# Substitutions in an antibody Fv against ribosomal protein S8

The starting design was an antibody Fv modelled against 30S ribosomal protein S8 from a Micrarchaeota archaeon. All structures and binding effects described here were computed, not measured.

Target: MSVDPFAEVVNQIKTSARVGKREIILKRNNRLIRNVLNVLKEEGYIQGFELIGDGYLQMLKVTLIPERIREFQVVNPRTPVKYLEIIQKEMQYLPSYVEGILILTTPKGVMSNRKAKELKIGGRIIAYIF

Starting design: VH: EVQLQQSGPELVKPGASVKMSCKASGYTFNNDWNHWVKQKPGQGLEWIGYIILGFGITKYNEKFKGKATLTSDKSSSTAYMELSSLTSEDSAVYYCARGATLEYWGQGTLVTVSA VL: DIVMTQSPATLSVTPGDRVSLSCRASQSIIGQIHWYRQKSHESPRLLIKYATLLMSGIPSRFSGSGSGSDFTLSINSVEPEDVGVYYCQNDQYSPYTFGSGTKLEIK

Co-folded model of the target and the binder:
């Protein structure tokens, strides 16, 4: 049965980090997943990711920082948020003002709540991590 | 505004070591990447490696393993790079850069290795 | 190591020209490419990350595009302040590698 590939990746990262794995292989590889991984790298939840495999079946090897990942969840349905509402949503999903990030899709790309506030833009919340 | 201040220029003899610093100010680094980049005069940029402050996680370009050693002091928001066994090929400007995508750059540290 | 090939090596233009700077990776990458400008006697400055994302404070005349192994930085109306050397950089694979640069100069 087809599961949302993004939700599958989020769950795999969360569960792998809980058992202390530092390297995992994601069988799902699409633009949304890669854009989210870039945000995770920028915010220090992963060291990075690499393409592996050959031909048409390219997977992603992700190097986690498992001690940084306590929780990682998709937000379904994806929740619209205006720029000025981001702080309210932080309080809803994150354990404190200074811990964790919301991951948003925006007209300027996938980014964290911190970057969205810097750019003064809203979007849709798709996940959170702390 | 993030600002990176690097230590001053170094004139050293072949075979010596030099240790340079890169201190960040202007905000708190929770997930702080520090990269080092070499640029010989009139030439392009060559990535040396990074350290993630607070965790001590490093990654080196294989070319610089044994040459460069990256350390940090999280409490002072300072990253360090030590270059050992210096030769004339090590004469360059060495930049530090902060952020996973090298977003903020220091002013560079000129290292001159002269016999 | 991924080789980042930039062309042309030097580009001489008149202010107001539209220009395109090319960067080709030696193998396909998935948009893990960043663009920097280095003005004379200055540190590099990040202009565009992840092929297309314009950094805050960078003029909107700058844009990035491309996919796979071929990437382009465009300036839709060059201004004299845009002179410098432009580098592309891969961080998809270790070691991170920079292209050899394209020098942009005014005629």
């Amino acid at each position: 049965m087809s599961v949302d590939p993004f939700a599958e990746v989020v769950n795999q990262i969360k569960t792998s980090a809980r058992v202390g794995k530092r390297e995992i292989i994601l069988k799902r590889n699409n633009r949304l997943i890669r854009n989210v991984l870039n945000v995770l790298k920028e915010e220090g939840y992963i060291q990075g990711f690499e393409l592996i495999g050959d031909g048409y079946l390219q997977m992603l090897k992700v190097t986690l920082i498992p001690e940084r990942i306590r929780e990682f969840q998709v937000v379904n349905p994806r929740t619209p948020v205006k720029y000025l509402e981001i702080i309210q949503k932080e309080m809803q999903y994150l354990p404190s003002y200074v811990e964790g990030i919301l991951i948003l899709t925006t007209p300027k790309g996938v980014m964290s709540n911190r970057k969205a506030k810097e750019l003064k833009i809203g979007g849709r919340i798709i996940a959170y991590i702390f | 505004e993030v600002q990176l201040q690097q230590s001053g220029p170094e004139l050293v003899k072949p075979g010596a070591s030099v240790k340079m610093s890169c201190k960040a100010s202007g905000y708190t680094f929770n997930n702080d990447w520090n990269h080092w980049v070499k640029q010989k005069p009139g030439q392009g940029l060559e990535w040396i490696g990074y350290i993630i402050l607070g965790f001590g996680i490093t990654k080196y370009n294989e070319k610089f393993k044994g040459k460069a050693t990256l350390t940090s002091d999280k409490s002072s928001s300072t990253a360090y790079m030590e270059l050992s066994s210096l030769t004339s090929e090590d004469s360059a400007v060495y930049y530090c850069a902060r952020g996973a995508t090298l977003e903020y750059w220091g002013q560079g540290t000129l290292v001159t290795v002269s016999a | 190591d991924i080789v980042m090939t930039q062309s042309p090596a030097t580009l001489s233009v008149t202010p107001g020209d539209r220009v395109s700077l090319s960067c080709r990776a030696s193998q396909s990458i998935i948009g893990q490419i960043h663009w920097y400008r280095q003005k004379s006697h200055e540190s590099p400055r990040l202009l565009i990350k992840y092929a297309t994302l314009l950094m805050s404070g960078i003029p909107s005349r700058f844009s990035g595009s491309g996919s796979g192994s071929d990437f382009t930085l465009s300036i839709n109306s060059v201004e004299p302040e845009d002179v410098g050397v432009y580098y592309c950089q891969n961080d998809q694979y270790s070691p991170y590698t920079f292209g050899s640069g394209t020098k942009l100069e005014i005629k």

Numbering is sequential along each chain. HC and LC mark the binder's heavy and light chains, and residues without a prefix belong to the target.

The Fv straddled a target helix and the neighbouring strand. On the helix, K41 met HC W33, HC A100, LC D91 and LC Y96, while E42 paired with LC K49 and LC Y50. Along the strand, CDR-H2 engaged Q47, and light-chain loops covered F49, E50 and L51.

## LC G31E

With LC G31E, the binder was expected to bind more tightly. The CDR-L1 glycine had made no steady contact, whereas glutamate packed against the target's R31 and R34 and formed a salt bridge with R34. An acid suits this basic patch, and the gain apparently outweighed the loss of the LC Y96 hydrogen bond to K41. The substitution was kept.

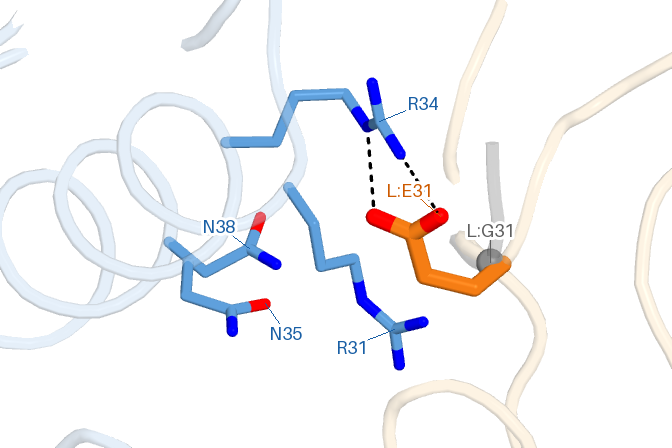
LC G31E near target R31, R34, N35 and N38, with the old residue in gray, the new one in orange and the target in blue. These views use one predicted model apiece and draw its polar contacts as dashes; some don't hold up in repeat predictions, and the text doesn't count them.

## LC Q92R

LC Q92R appeared strongly detrimental to predicted binding. The CDR-L3 glutamine had hydrogen-bonded to the backbone of F49. Arginine packed on L51 instead, the pose shifted, and LC Q32 lost its packing on F49. A long, charged side chain probably fitted poorly against this partly hydrophobic strand.

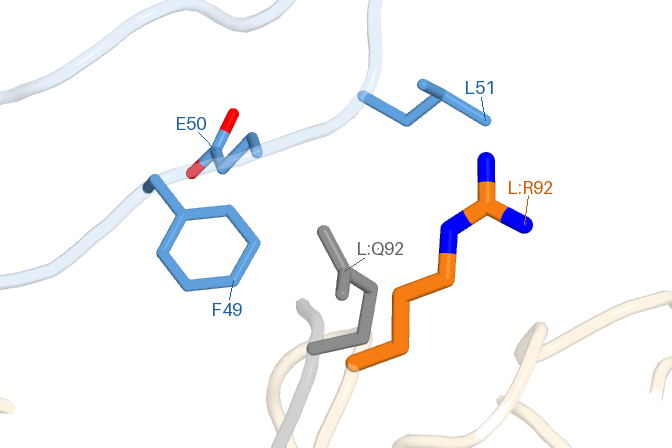
LC Q92R beside target F49, E50 and L51.

## HC A100K

Carrying HC A100K, the binder was greatly impaired in predicted binding relative to the best design so far. The CDR-H3 alanine had rested against K41 and E42, and with lysine the complex could not be placed reliably. Although E42 offered an opposite charge, lysine may have been too large here, or repelled by K41.

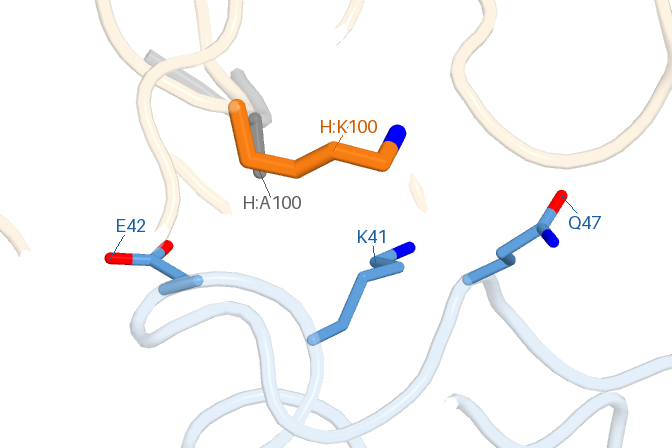
HC A100K with target K41, E42 and Q47.

## HC N30G

With HC N30G, the binder was expected to bind about as tightly as before. The CDR-H1 asparagine had no consistent partner, and glycine only grazed E42 and E43, so there seemed little to lose or gain. Asparagine stayed.

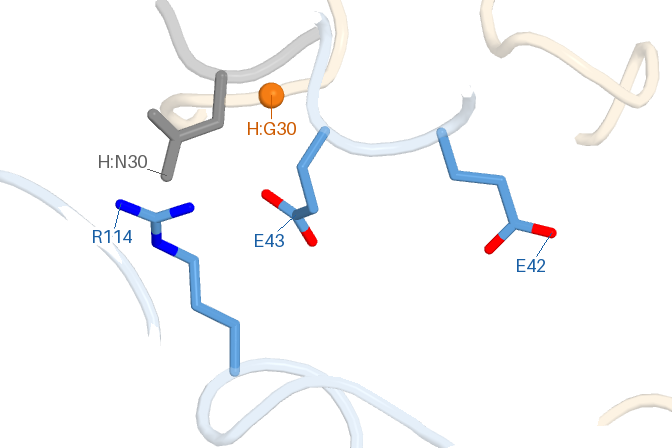
HC N30G near target E42, E43 and R114.

## LC D91S

LC D91S appeared detrimental to binding in the model. The CDR-L3 aspartate had formed a salt bridge with K41, but serine made no lasting contact, and LC Q32 came away from F49. Removing the lysine's charge partner was the likely cost.

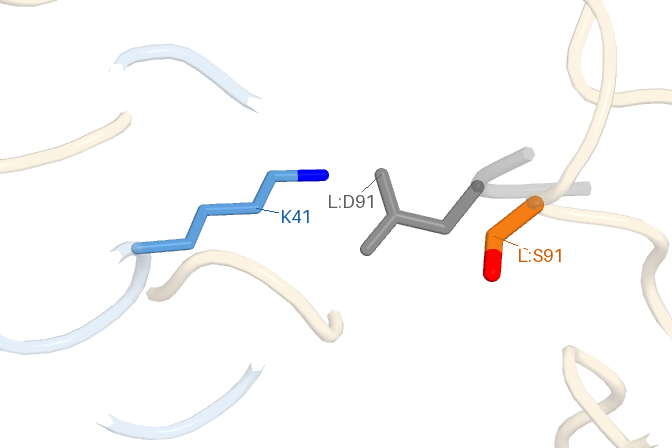
LC D91S and target K41.

## LC D91T

Carrying LC D91T, the binder was also predicted to fall behind the best design so far. Threonine merely brushed K41, and the packing of LC Q32 on F49 was again lost. A neutral hydroxyl seemed no replacement for the carboxylate, so aspartate remained.

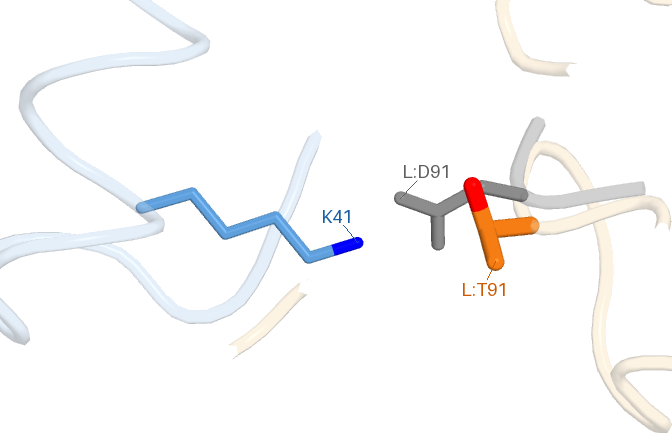
LC D91T and target K41.

## LC I30L

With LC I30L, the binder was expected to bind more tightly. In the preceding best design, this CDR-L1 isoleucine had packed on L51 alone, whereas leucine reached both L51 and R34. LC Q92 gained packing on E50 and LC Y93 on L51, though HC W33 lost its hydrogen bond to the K41 backbone. Moving the branch one carbon outward probably improved the fit between helix and strand. Leucine was carried forward with LC E31.

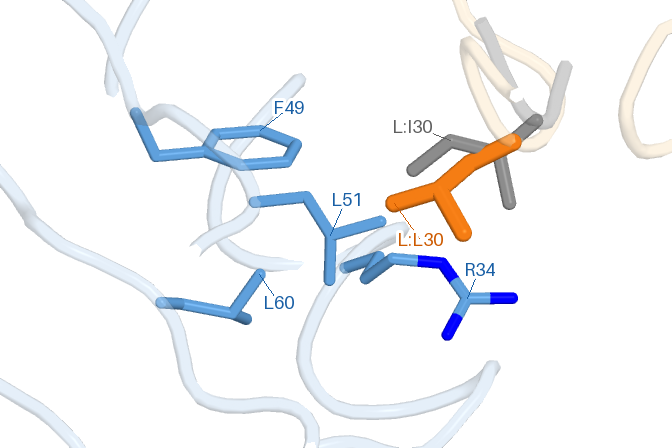
LC I30L among target R34, F49, L51 and L60.

## LC D91E

LC D91E appeared unfavorable for predicted binding. Glutamate preserved the salt bridge with K41, and HC Y50 gained packing on Q47, but LC Q92 and LC Y93 both lost theirs on E50. The extra methylene may have nudged CDR-L3 out of position. Taken with serine and threonine, this suggested that length mattered here as well as charge.

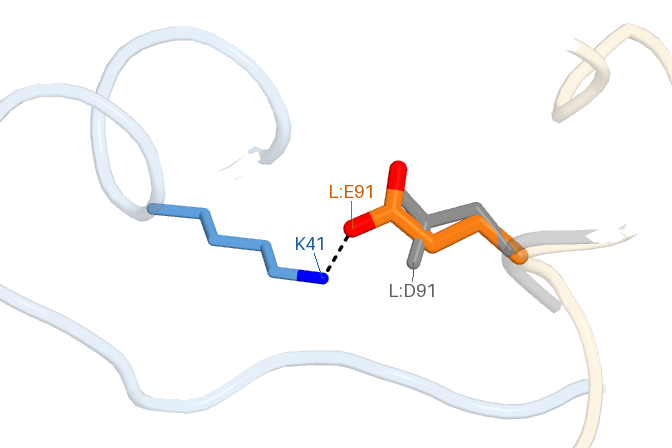
LC D91E and target K41.

## LC Q32L/Y93T

Carrying LC Q32L/Y93T, the binder was computed to be far weaker than the best design so far. LC Q32 had packed on F49, while LC Y93 had covered E50 and L51 and hydrogen-bonded to the L51 backbone. Neither replacement held a steady contact, and the Fv adopted a different pose. Two supports on the strand had gone at once, so the loss could not be assigned to either alone.

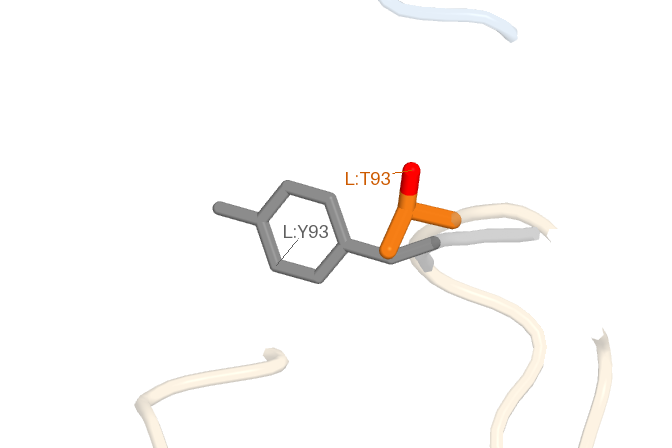
LC Y93T, with the old binder laid onto the new pose and no target residue close enough to draw.

## LC Q32D

With LC Q32D, the binder was expected to bind much less tightly. Aspartate hydrogen-bonded to N38, as glutamine had in the starting design, but gave up the packing on F49. Neighbouring LC E31 also stopped packing on R34. The shorter side chain probably could not span helix and strand, and an added charge between LC E31 and the target's phenylalanine may have been unwelcome.

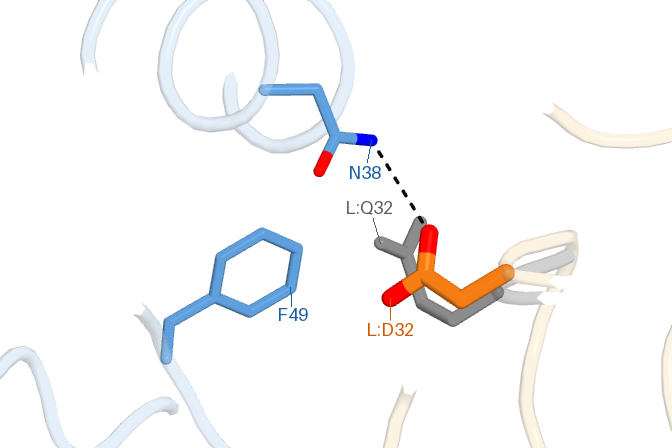
LC Q32D with target N38 and F49.

## HC N31G/LC Q92L

HC N31G/LC Q92L appeared beneficial to predicted binding. In CDR-H1, asparagine had barely reached G44, and glycine made only glancing contacts with E43, G44 and R68. In CDR-L3, leucine gave up glutamine's hydrogen bond to the F49 backbone but packed on F49 as well as E50. A nonpolar side chain plausibly suited that aromatic surface, though neither substitution was tested alone and the credit could not be divided. Both were kept.

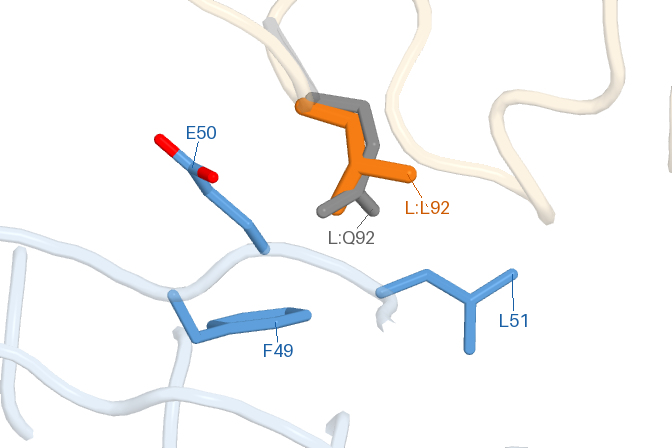
LC Q92L beside target F49, E50 and L51.

## LC L30F

Carrying LC L30F, the binder was severely impaired in predicted binding. Phenylalanine still packed on R34 and L51, but LC E31 lost its packing on R34 and a salt bridge it had by then formed with R31. LC Y93 also left E50. The ring was probably too bulky, keeping its own contacts at its neighbours' expense.

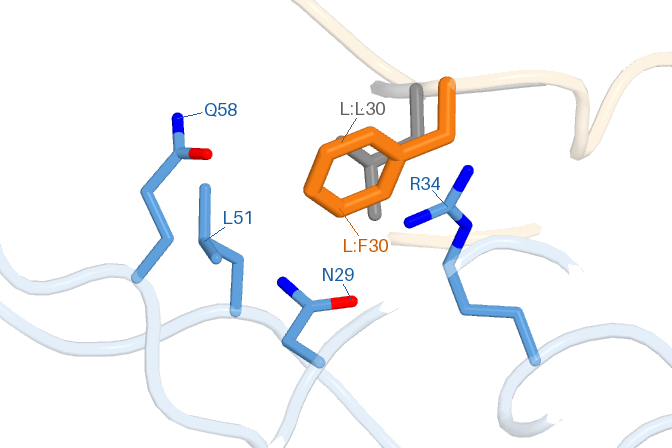
LC L30F among target N29, R34, L51 and Q58.

## LC L30D/Y50L

With LC L30D/Y50L, the binder was expected to bind far less tightly. The pair removed the packing of LC L30 on R34 and L51, along with the CDR-L2 tyrosine's packing on N38 and hydrogen bond to E42. The Fv settled elsewhere, with LC D30 salt-bridged to K21 and LC L50 against E23 and I25. These contacts apparently did not compensate, and the two substitutions' effects could not be separated.

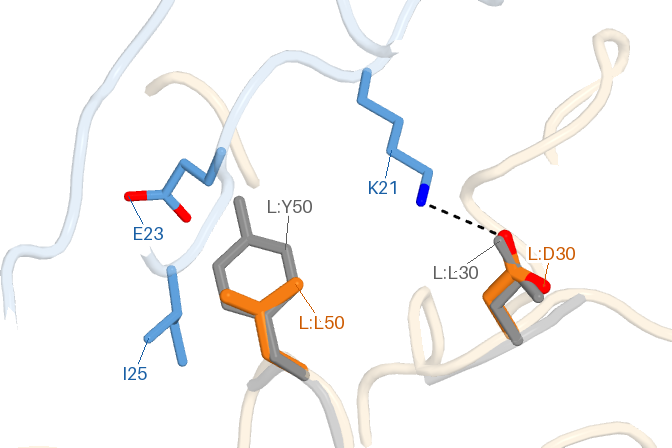
LC L30D/Y50L with target K21, E23 and I25, the old binder laid onto the new pose.

## HC F29Y

HC F29Y appeared inconsequential for predicted binding. The CDR-H1 phenylalanine had scarcely touched R114, whereas tyrosine packed against it. This peripheral contact seemed to add little, and the variant was not kept.

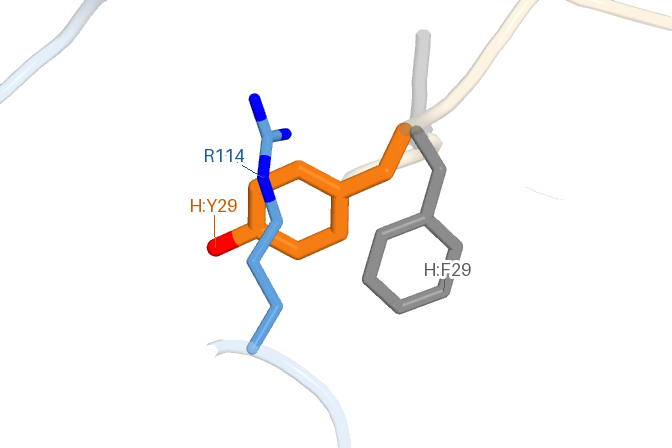
HC F29Y and target R114.

## HC F55Y

Carrying HC F55Y, the binder was essentially unchanged in predicted binding. The CDR-H2 phenylalanine had packed on I65 and R68, and tyrosine packed on E67 and R68. Trading one neighbour for another seemed to balance out, so phenylalanine stayed.

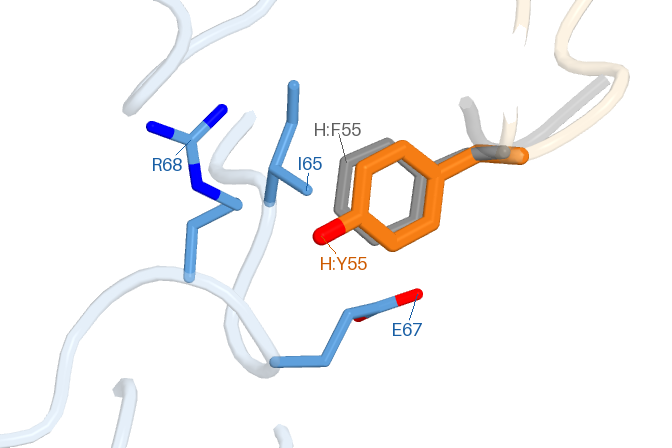
HC F55Y with target I65, E67 and R68.

## The final design and what the target favors

The best design overall carried HC N31G and LC I30L/G31E/Q92L. It had a confidently modelled interface and was predicted to bind far better than the start.

Final design: VH: EVQLQQSGPELVKPGASVKMSCKASGYTFNGDWNHWVKQKPGQGLEWIGYIILGFGITKYNEKFKGKATLTSDKSSSTAYMELSSLTSEDSAVYYCARGATLEYWGQGTLVTVSA VL: DIVMTQSPATLSVTPGDRVSLSCRASQSILEQIHWYRQKSHESPRLLIKYATLLMSGIPSRFSGSGSGSDFTLSINSVEPEDVGVYYCQNDLYSPYTFGSGTKLEIK

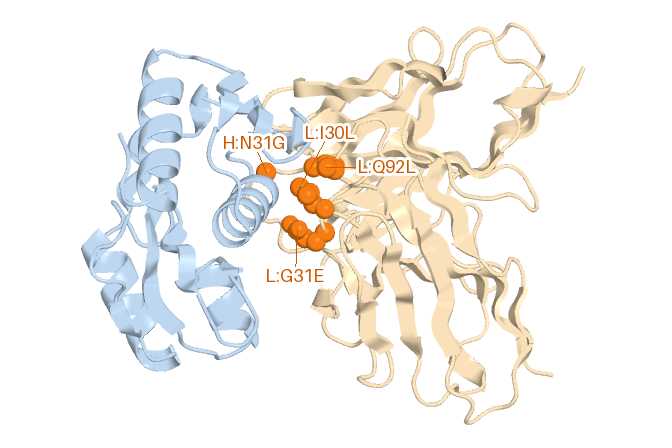
The final complex, with the target in pale blue, the binder in pale orange and side chains that differ from the start as orange spheres.

Along the target helix, the predictions favor complementary charges: glutamate at LC 31 for R31 and R34, and aspartate specifically at LC 91 for K41. E42 stayed paired with LC K49 and LC Y50, and alanine at HC 100 fitted against K41 and E42.

Toward the strand, they favor well-sized, uncharged side chains: leucine at LC 30 for R34 and L51, glutamine at LC 32 for N38 and F49, and tyrosine at LC 93 for E50 and L51. Leucine at LC 92 covered F49 and E50, though its benefit was seen only alongside HC N31G. HC W33, HC Y50 and HC I57 held Q47 in both the starting and final designs but were never varied.

The predictions argue against lysine at HC 100, arginine at LC 92, aspartate at LC 32, phenylalanine at LC 30, and the paired replacements LC Q32L/Y93T and LC L30D/Y50L. The changes tried at HC 29, HC 30 and HC 55 made little computed difference, so the models point to the fit along helix and strand as what this target rewards most.